# Side-chain replacements in a nanobody against a CdiI immunity protein

The starting design was a nanobody placed against a largely helical surface of a CdiI immunity protein domain-containing protein. All structures were modelled, and all effects on binding were predicted from those models rather than measured.

Target sequence: MPVQKYKKYYTLMFDQNKELFDHFAKIHHGYQADPSAWSDQFHQVGQDIKDVMRDWERRLCSGTERGHYAQYSSKLAEKFWLEIKQEFPLIDEVGLIKKQLAHSRLLKK

Starting nanobody: QVQLVESGGALVQPGGSLRLSCAASGFPLRLYYMRWYRQAPGKEREWVAGMRGYTGSTSYEDSVKGRFTISRDDARNTVYLQMNSLKPEDTAVYYCNVGIDGDYWGQGTQVTVSS

Computed backbone of the complex, before any changes:
Amino acid sequence: MPVQKYKKYYTLMFDQNKELFDHFAKIHHGYQADPSAWSDQFHQVGQDIKDVMRDWERRLCSGTERGHYAQYSSKLAEKFWLEIKQEFPLIDEVGLIKKQLAHSRLLKK
Amino acid sequence: QVQLVESGGALVQPGGSLRLSCAASGFPLRLYYMRWYRQAPGKEREWVAGMRGYTGSTSYEDSVKGRFTISRDDARNTVYLQMNSLKPEDTAVYYCNVGIDGDYWGQGTQVTVSS
């Protein structure tokens, strides 16, 4: 059975960045259990994670962004992010620091 | 077990240069956001520069932009602050910092810029 393009790209992204993603998996787990204790690492390392994910989304959708292929690229991107959210369900919370103001360095540059 | 050790502070004349080092142990610094802070006598500790672990993206406080450069050597688990065109207002104790499951700081290294 041929592997779906979005699953192939997800696997390649993970394999080529394995140390970072394994690290973030630990941070993500810690954040789920104790957001205030893990907030700094989650939002800082999470920005690196999202940058990598966006780069691979661009690679996935390359050559399908133009003309009549726009809806196909949108469906690929959607499925790619669904694969991501199975491992990292809180990924969309990266960057929402303003809701966690207590006892944190979140306003540091 | 997390430890940060700063070094390289010295007395220099205005316009001079220094390179500060922060040797890290107990964690791989290449995966963490590392910061430099400084504290002048009678002032609050202030952020100077930061470097993201994986991407290596850097950011700087406005008064040091163009003069200071944060960098790292992953093999030595060490982060650096290259300080050029030093001014008397740069006189401070310089600290490196990492947030893991809390804040960790080194002991600091004294930089004095004076004629």
């Amino acid at each position: 059975m041929p592997v779906q393009k979005y699953k192939k790209y997800y696997t390649l992204m993970f394999d080529q960045n394995k140390e970072l993603f394994d690290h973030f998996a630990k941070i993500h787990h810690g954040y789920q259990a104790d957001p205030s204790a893990w907030s700094d690492q989650f939002h800082q390392v999470g920005q690196d994670i999202k940058d990598v994910m966006r780069d691979w989304e661009r690679r996935l959708c390359s050559g399908t962004e133009r003309g009549h292929y726009a809806q196909y690229s949108s469906k690929l991107a959607e499925k790619f992010w669904l694969e991501i959210k199975q491992e990292f369900p809180l990924i969309d919370e990266v960057g929402l620091i303003k809701k966690q103001l207590a006892h944190s360095r979140l306003l540091k540059k | 077990q997390v430890q940060l050790v700063e070094s390289g502070g010295a007395l220099v004349q205005p316009g001079g240069s220094l390179r500060l080092s922060c040797a890290a142990s107990g964690f791989p610094l290449r995966l963490y956001y590392m910061r430099w802070y400084r504290q002048a006598p009678g002032k609050e500790r202030e952020w100077v520069a930061g470097m993201r672990g994986y991407t290596g993206s850097t950011s700087y406080e406005d008064s040091v932009k163009g003069r200071f450069t944060i960098s790292r050597d992953d093999a030595r688990n060490t982060v650096y602050l290259q300080m050029n065109s030093l001014k008397p207002e740069d006189t401070a104790v310089y600290y490196c910092n990492v947030g893991i499951d809390g804040d960790y700081w080194g002991q600091g290294t004294q930089v004095t810029v004076s004629s």

Numbering runs sequentially along each chain, without an antibody scheme. In CDR1, R30 paired with target E19, L31 and Y32 lay against target H23, and R35 paired with target D40. In CDR2, R52 hydrogen-bonded to target Q44, while Y54 rested on target L20, D48 and V52 and hydrogen-bonded to N17. In CDR3, the G99 backbone bonded to target Q41, and D103 formed a salt bridge with target K108.

## 1. R52S

R52S was predicted to bind far worse than the starting design. The CDR2 arginine had hydrogen-bonded to target Q44 and lain along Q47 and D48. Serine was probably too short to do the same, although no reliable pose emerged to show this.

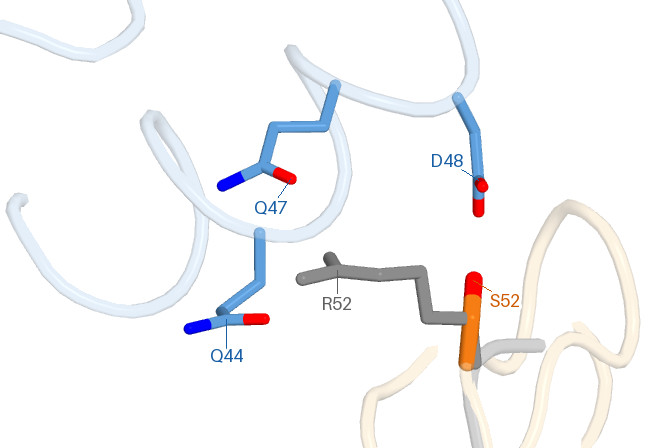
R52S laid onto the earlier pose near target Q44, Q47 and D48, with the old side chain gray, the new one orange and target residues blue. Here and below, any dashes link polar atoms that lie close in one sampled model; the description keeps to bonds found in a majority of the models.

## 2. G53E

G53E was predicted to destabilize the complex severely. The CDR2 glycine had only grazed target D48, and the variant's placement was uncertain. Glutamate may have crowded this spot or been repelled by the aspartate.

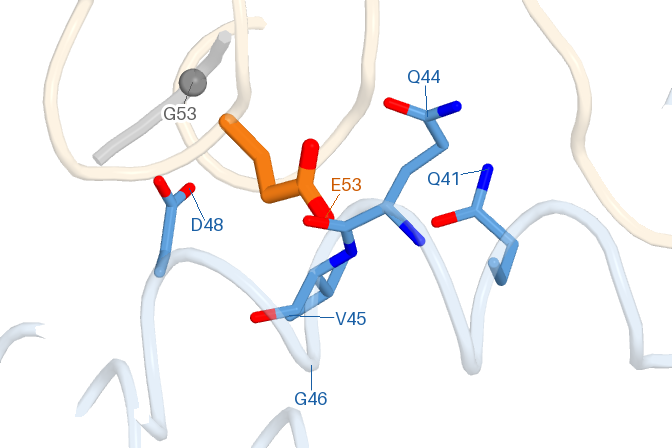
G53E laid onto the earlier pose near target Q44, V45 and D48.

## 3. Y54H/N97T

The predicted effect of Y54H/N97T was negative, and the pose was unresolved. Y54 had bonded to target N17 and covered L20, D48 and V52, whereas N97 in CDR3 had scarcely reached target K108. Histidine's smaller, more polar ring was the likelier cause, but neither replacement was tested alone.

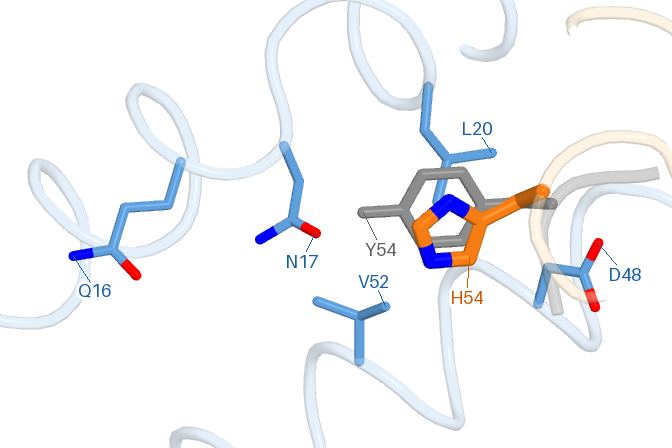
Y54H beside target N17, L20, D48 and V52.

## 4. G99I

G99I was predicted to bind better and became the running best. Glycine had offered a backbone hydrogen bond to target Q41. Isoleucine packed against target D40, R105 and L106 and bonded through its backbone to Q44, presumably gaining from the added nonpolar surface.

The pose also shifted. Binder P28 met target H23, Y32 hydrogen-bonded to that histidine, and L31 reached target L20. The binder gave up the R35 salt bridge to D40, an R52 hydrogen bond to Q44 and the Y33 bond to the K109 backbone.

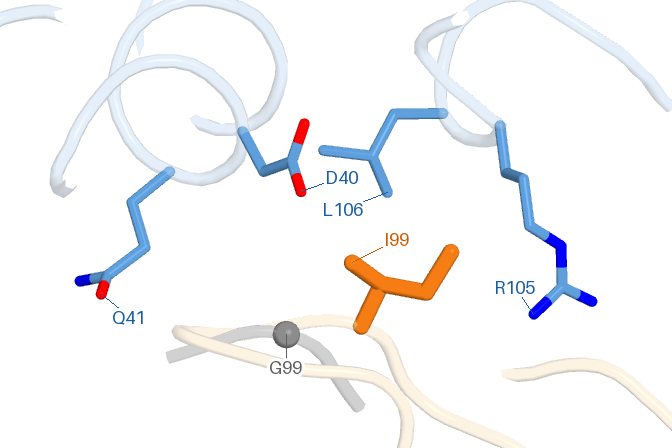
G99I among target D40, Q41, R105 and L106.

## 5. D103R

D103R was predicted to be very harmful. In the shifted pose, the CDR3 aspartate had formed a salt bridge with target R105. The variant could not be placed reliably, but reversing the charge would be expected to turn that attraction into repulsion.

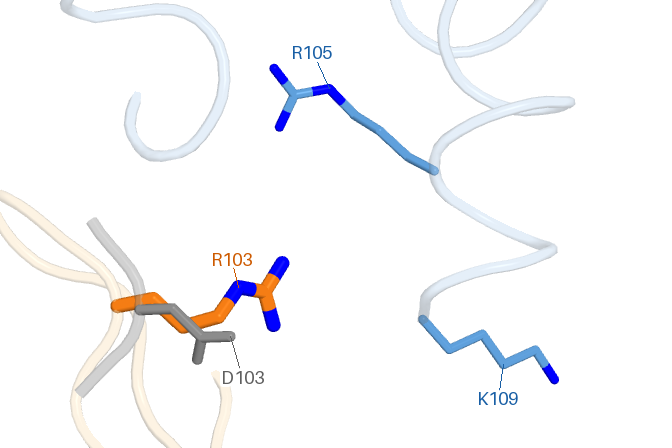
D103R near target R105 and K109.

## 6. L29F/S57R

L29F/S57R was predicted to stabilize the complex, and both replacements were carried forward. Position 29 in CDR1 made no lasting target contact before or after. In CDR2, R57 formed a salt bridge with target D51 where serine had been unengaged, while binder Y32 stopped packing against target Q41. The new charge pair may have helped, but an indirect effect of F29 could not be excluded.

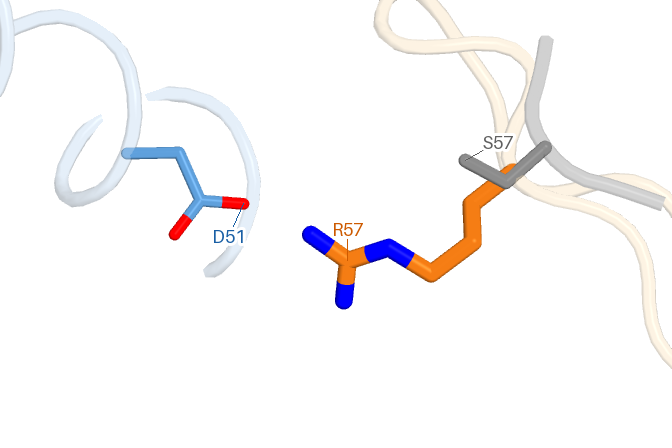
S57R beside target D51.

## 7. D101K

The predicted effect of D101K was positive, making it the running best. The CDR3 aspartate had hardly touched target Q41, whereas lysine lay against both W38 and Q41, its long hydrocarbon stem plausibly suiting the tryptophan ring. Binder Y32 regained its packing on Q41 and the G102 backbone bonded to target D40, although R52 drew away from target Q47.

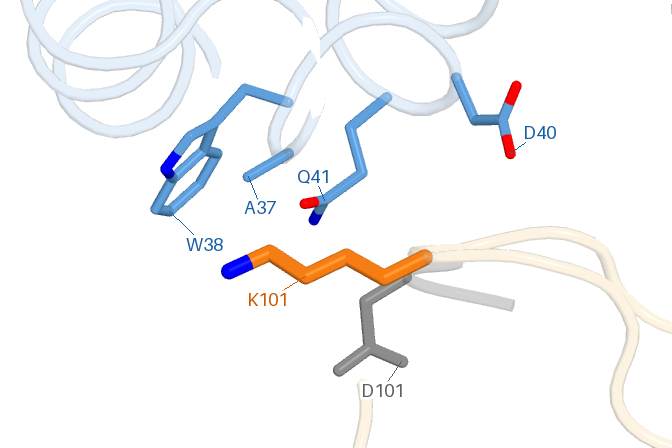
D101K near target W38, D40 and Q41.

## 8. G102I/D103L

G102I/D103L was predicted to bind worse than the running best. I102 lost glycine's backbone bond to target D40, and L103 exchanged the salt bridge with target R105 for packing against L107. Binder R35 also lost its bond to the R105 backbone. New contacts from CDR2 to target Q47 and D48 apparently did not compensate, and the loss could not be assigned to either replacement.

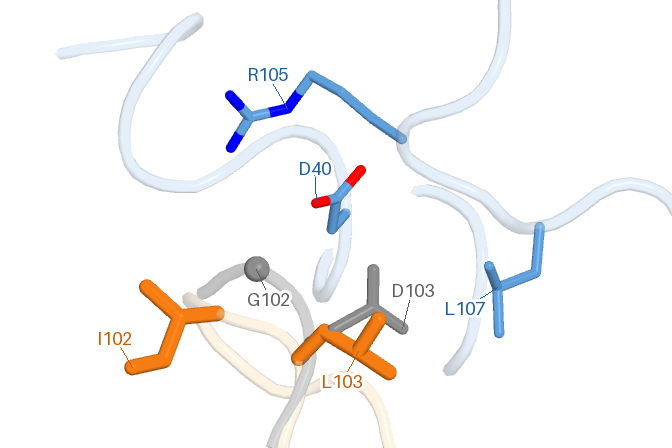
G102I/D103L near target D40, R105 and L107.

## 9. K101F

K101F was predicted to be harmless but no improvement, so lysine stayed. Phenylalanine kept the contact with target W38 and traded Q41 for A37. The G102 bond to target D40 disappeared, while binder Y37 gained one to target R105. A positive charge therefore seemed dispensable at position 101.

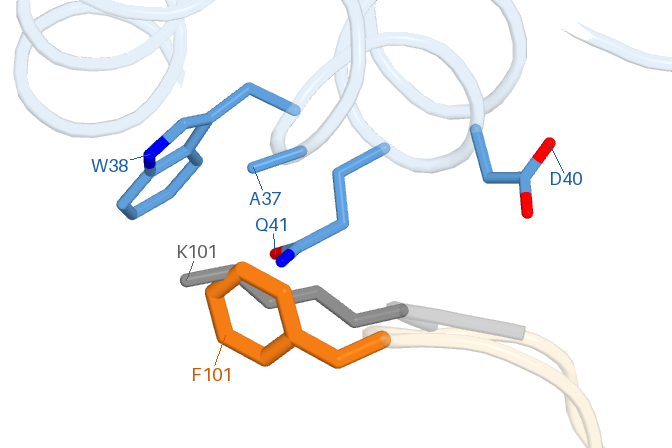
K101F near target A37, W38 and Q41.

## 10. Y54F/G102N

Y54F/G102N was predicted to destabilize the complex greatly. F54 still covered target L20, D48 and V52 but, lacking a hydroxyl, no longer bonded to N17. N102 lost the backbone bond to target D40, and binder I99 parted from target L106. Either replacement, or both, could have been responsible.

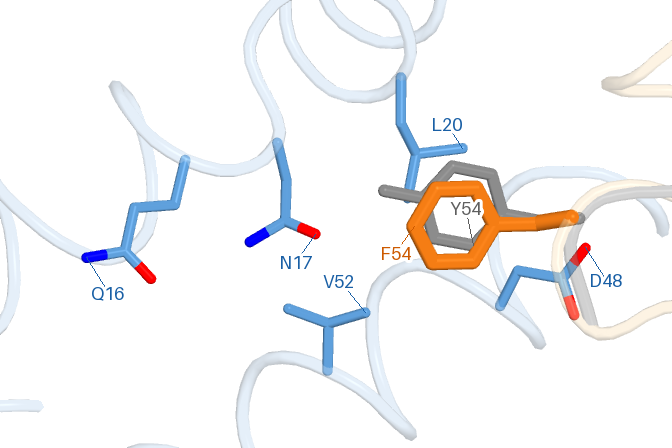
Y54F beside target N17, L20, D48 and V52.

## 11. K101Y

K101Y was predicted to be harmful. Tyrosine kept lysine's contact with target Q41 but not with W38, and the G102 bond to target D40 was lost. Because phenylalanine had lost that bond without a net penalty, separation from W38 was the more consistent explanation.

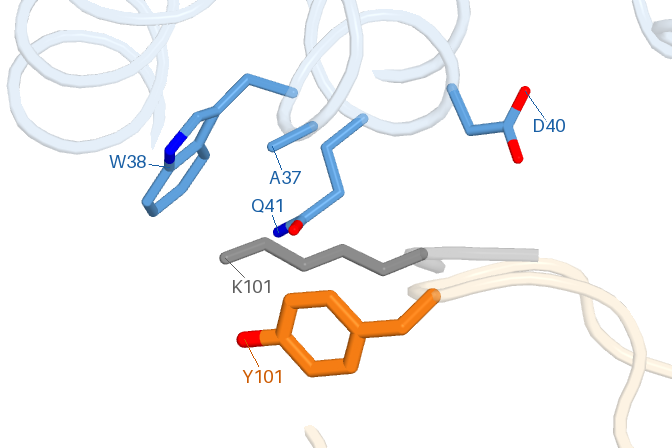
K101Y near target W38, D40 and Q41.

## 12. R35Y/R52N

R35Y/R52N was predicted to bind far worse, with no dependable pose. R35 had bonded to the backbone of target R105, an interaction that a rigid tyrosine might not reproduce. R52 by then only brushed target Q47 and D48, so its contacts explained little, and the two effects could not be separated.

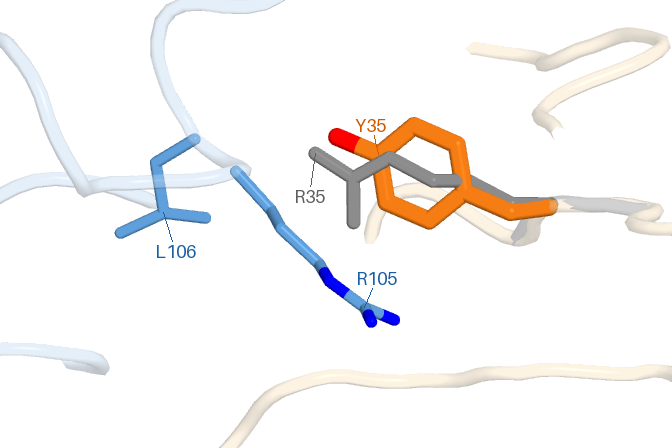
R35Y laid onto the earlier pose near target R105 and L106.

## 13. I100A

For I100A, the predicted effect was negative. The CDR3 isoleucine had packed against target Q41, while alanine only skimmed D40 and Q41. The G102 bond to D40 and the packing of D103 on target R105 also went, suggesting that the larger side chain helped seat the loop.

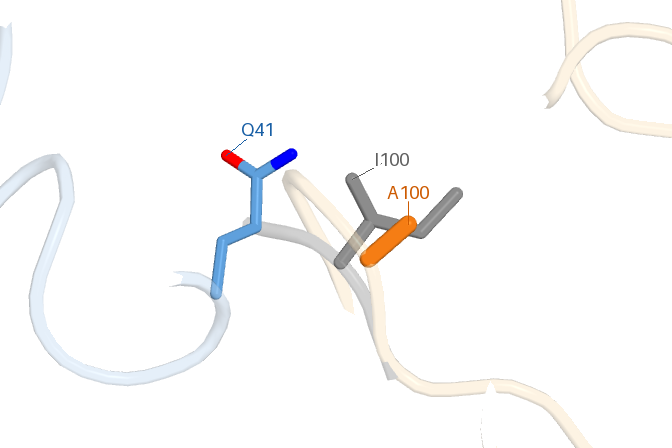
I100A beside target Q41.

## 14. Y32K

Y32K was predicted to be highly harmful. The CDR1 tyrosine had hydrogen-bonded to target H23 and Q41 while packing against them, Q44 and V45. No trustworthy pose was obtained, but a flexible, charged lysine was probably a poor substitute for that ring.

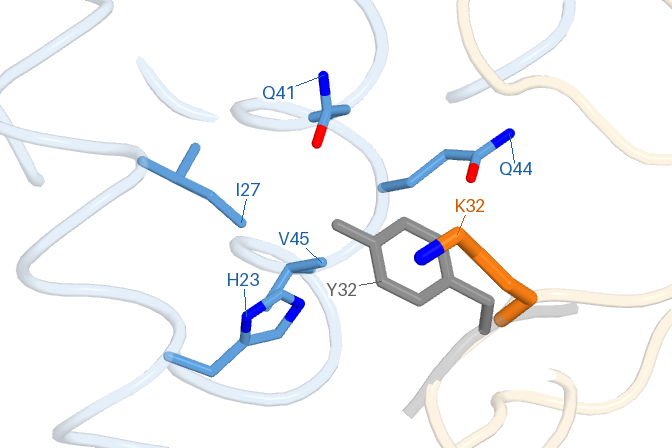
Y32K among target H23, Q41, Q44 and V45.

## 15. Y32F

Y32F was also predicted to bind far worse. Phenylalanine retained only the packing against target H23 and made none of tyrosine's hydrogen bonds. Neighbouring binder residues P28, L31 and Y33 lost contacts too, despite gains in CDR2. The ring alone seemed insufficient, with the hydroxyl probably anchoring CDR1.

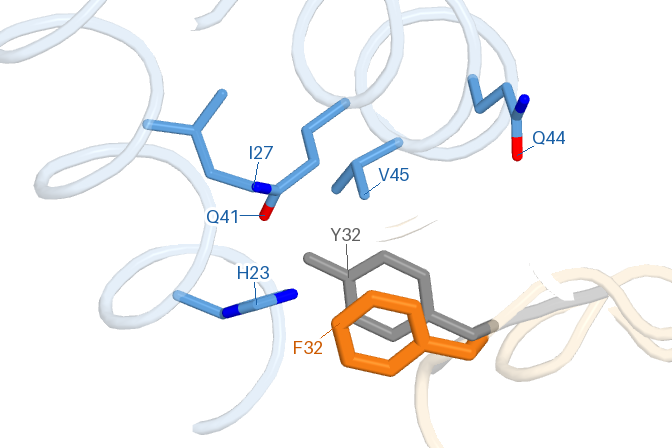
Y32F among target H23, Q41, Q44 and V45.

## 16. S59Y

S59Y was predicted to leave binding essentially unchanged and was not kept. The CDR2 serine had just reached target K109, and tyrosine found no steady partner, as might be expected at the edge of an interface.

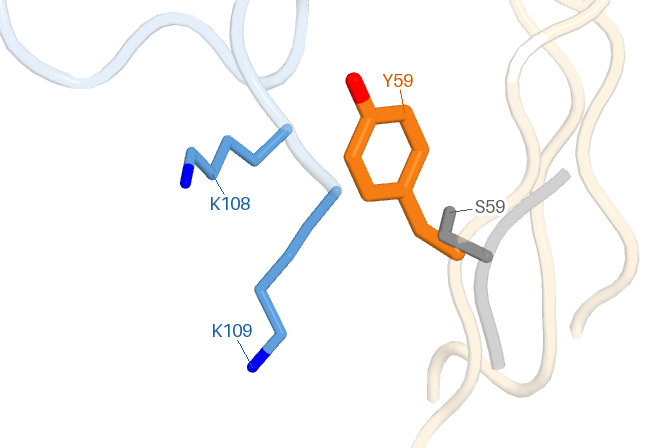
S59Y near target K108 and K109.

## The final design and the target's preferences

The best design overall was design 7, carrying L29F/S57R/G99I/D101K. It was predicted to bind far better than the start, with a confidently modelled interface.

Final nanobody: QVQLVESGGALVQPGGSLRLSCAASGFPFRLYYMRWYRQAPGKEREWVAGMRGYTGRTSYEDSVKGRFTISRDDARNTVYLQMNSLKPEDTAVYYCNVIIKGDYWGQGTQVTVSS

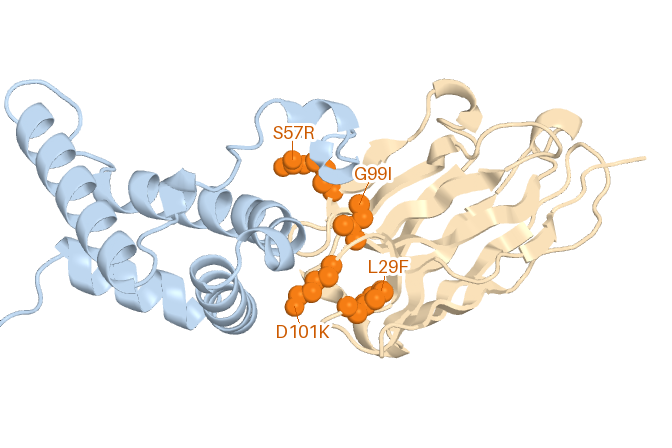
The final complex, with the target pale blue, the binder pale orange and the side chains changed from the start as orange spheres.

The predictions favored tyrosine at binder position 32, supplying both a ring and a hydroxyl for target H23 and Q41. In CDR3 they favored isoleucine at 99 against target R105 and L106, isoleucine over alanine at 100 against Q41, lysine or phenylalanine at 101 against W38, and aspartate at 103 opposite R105.

Y54, spanning target N17, L20 and V52, also appeared worth keeping, as did R35 and G102, although these were only replaced in pairs. The case for R57 was weaker, since it arrived with F29 and its salt bridge was not among the final steady contacts. R30 and L31 contacted target E19 but were never varied.

The predictions argued against shortening R52, placing glutamate at 53 beside target D48, using tyrosine at 101, setting a positive charge at 103, or removing the hydroxyl of Y32.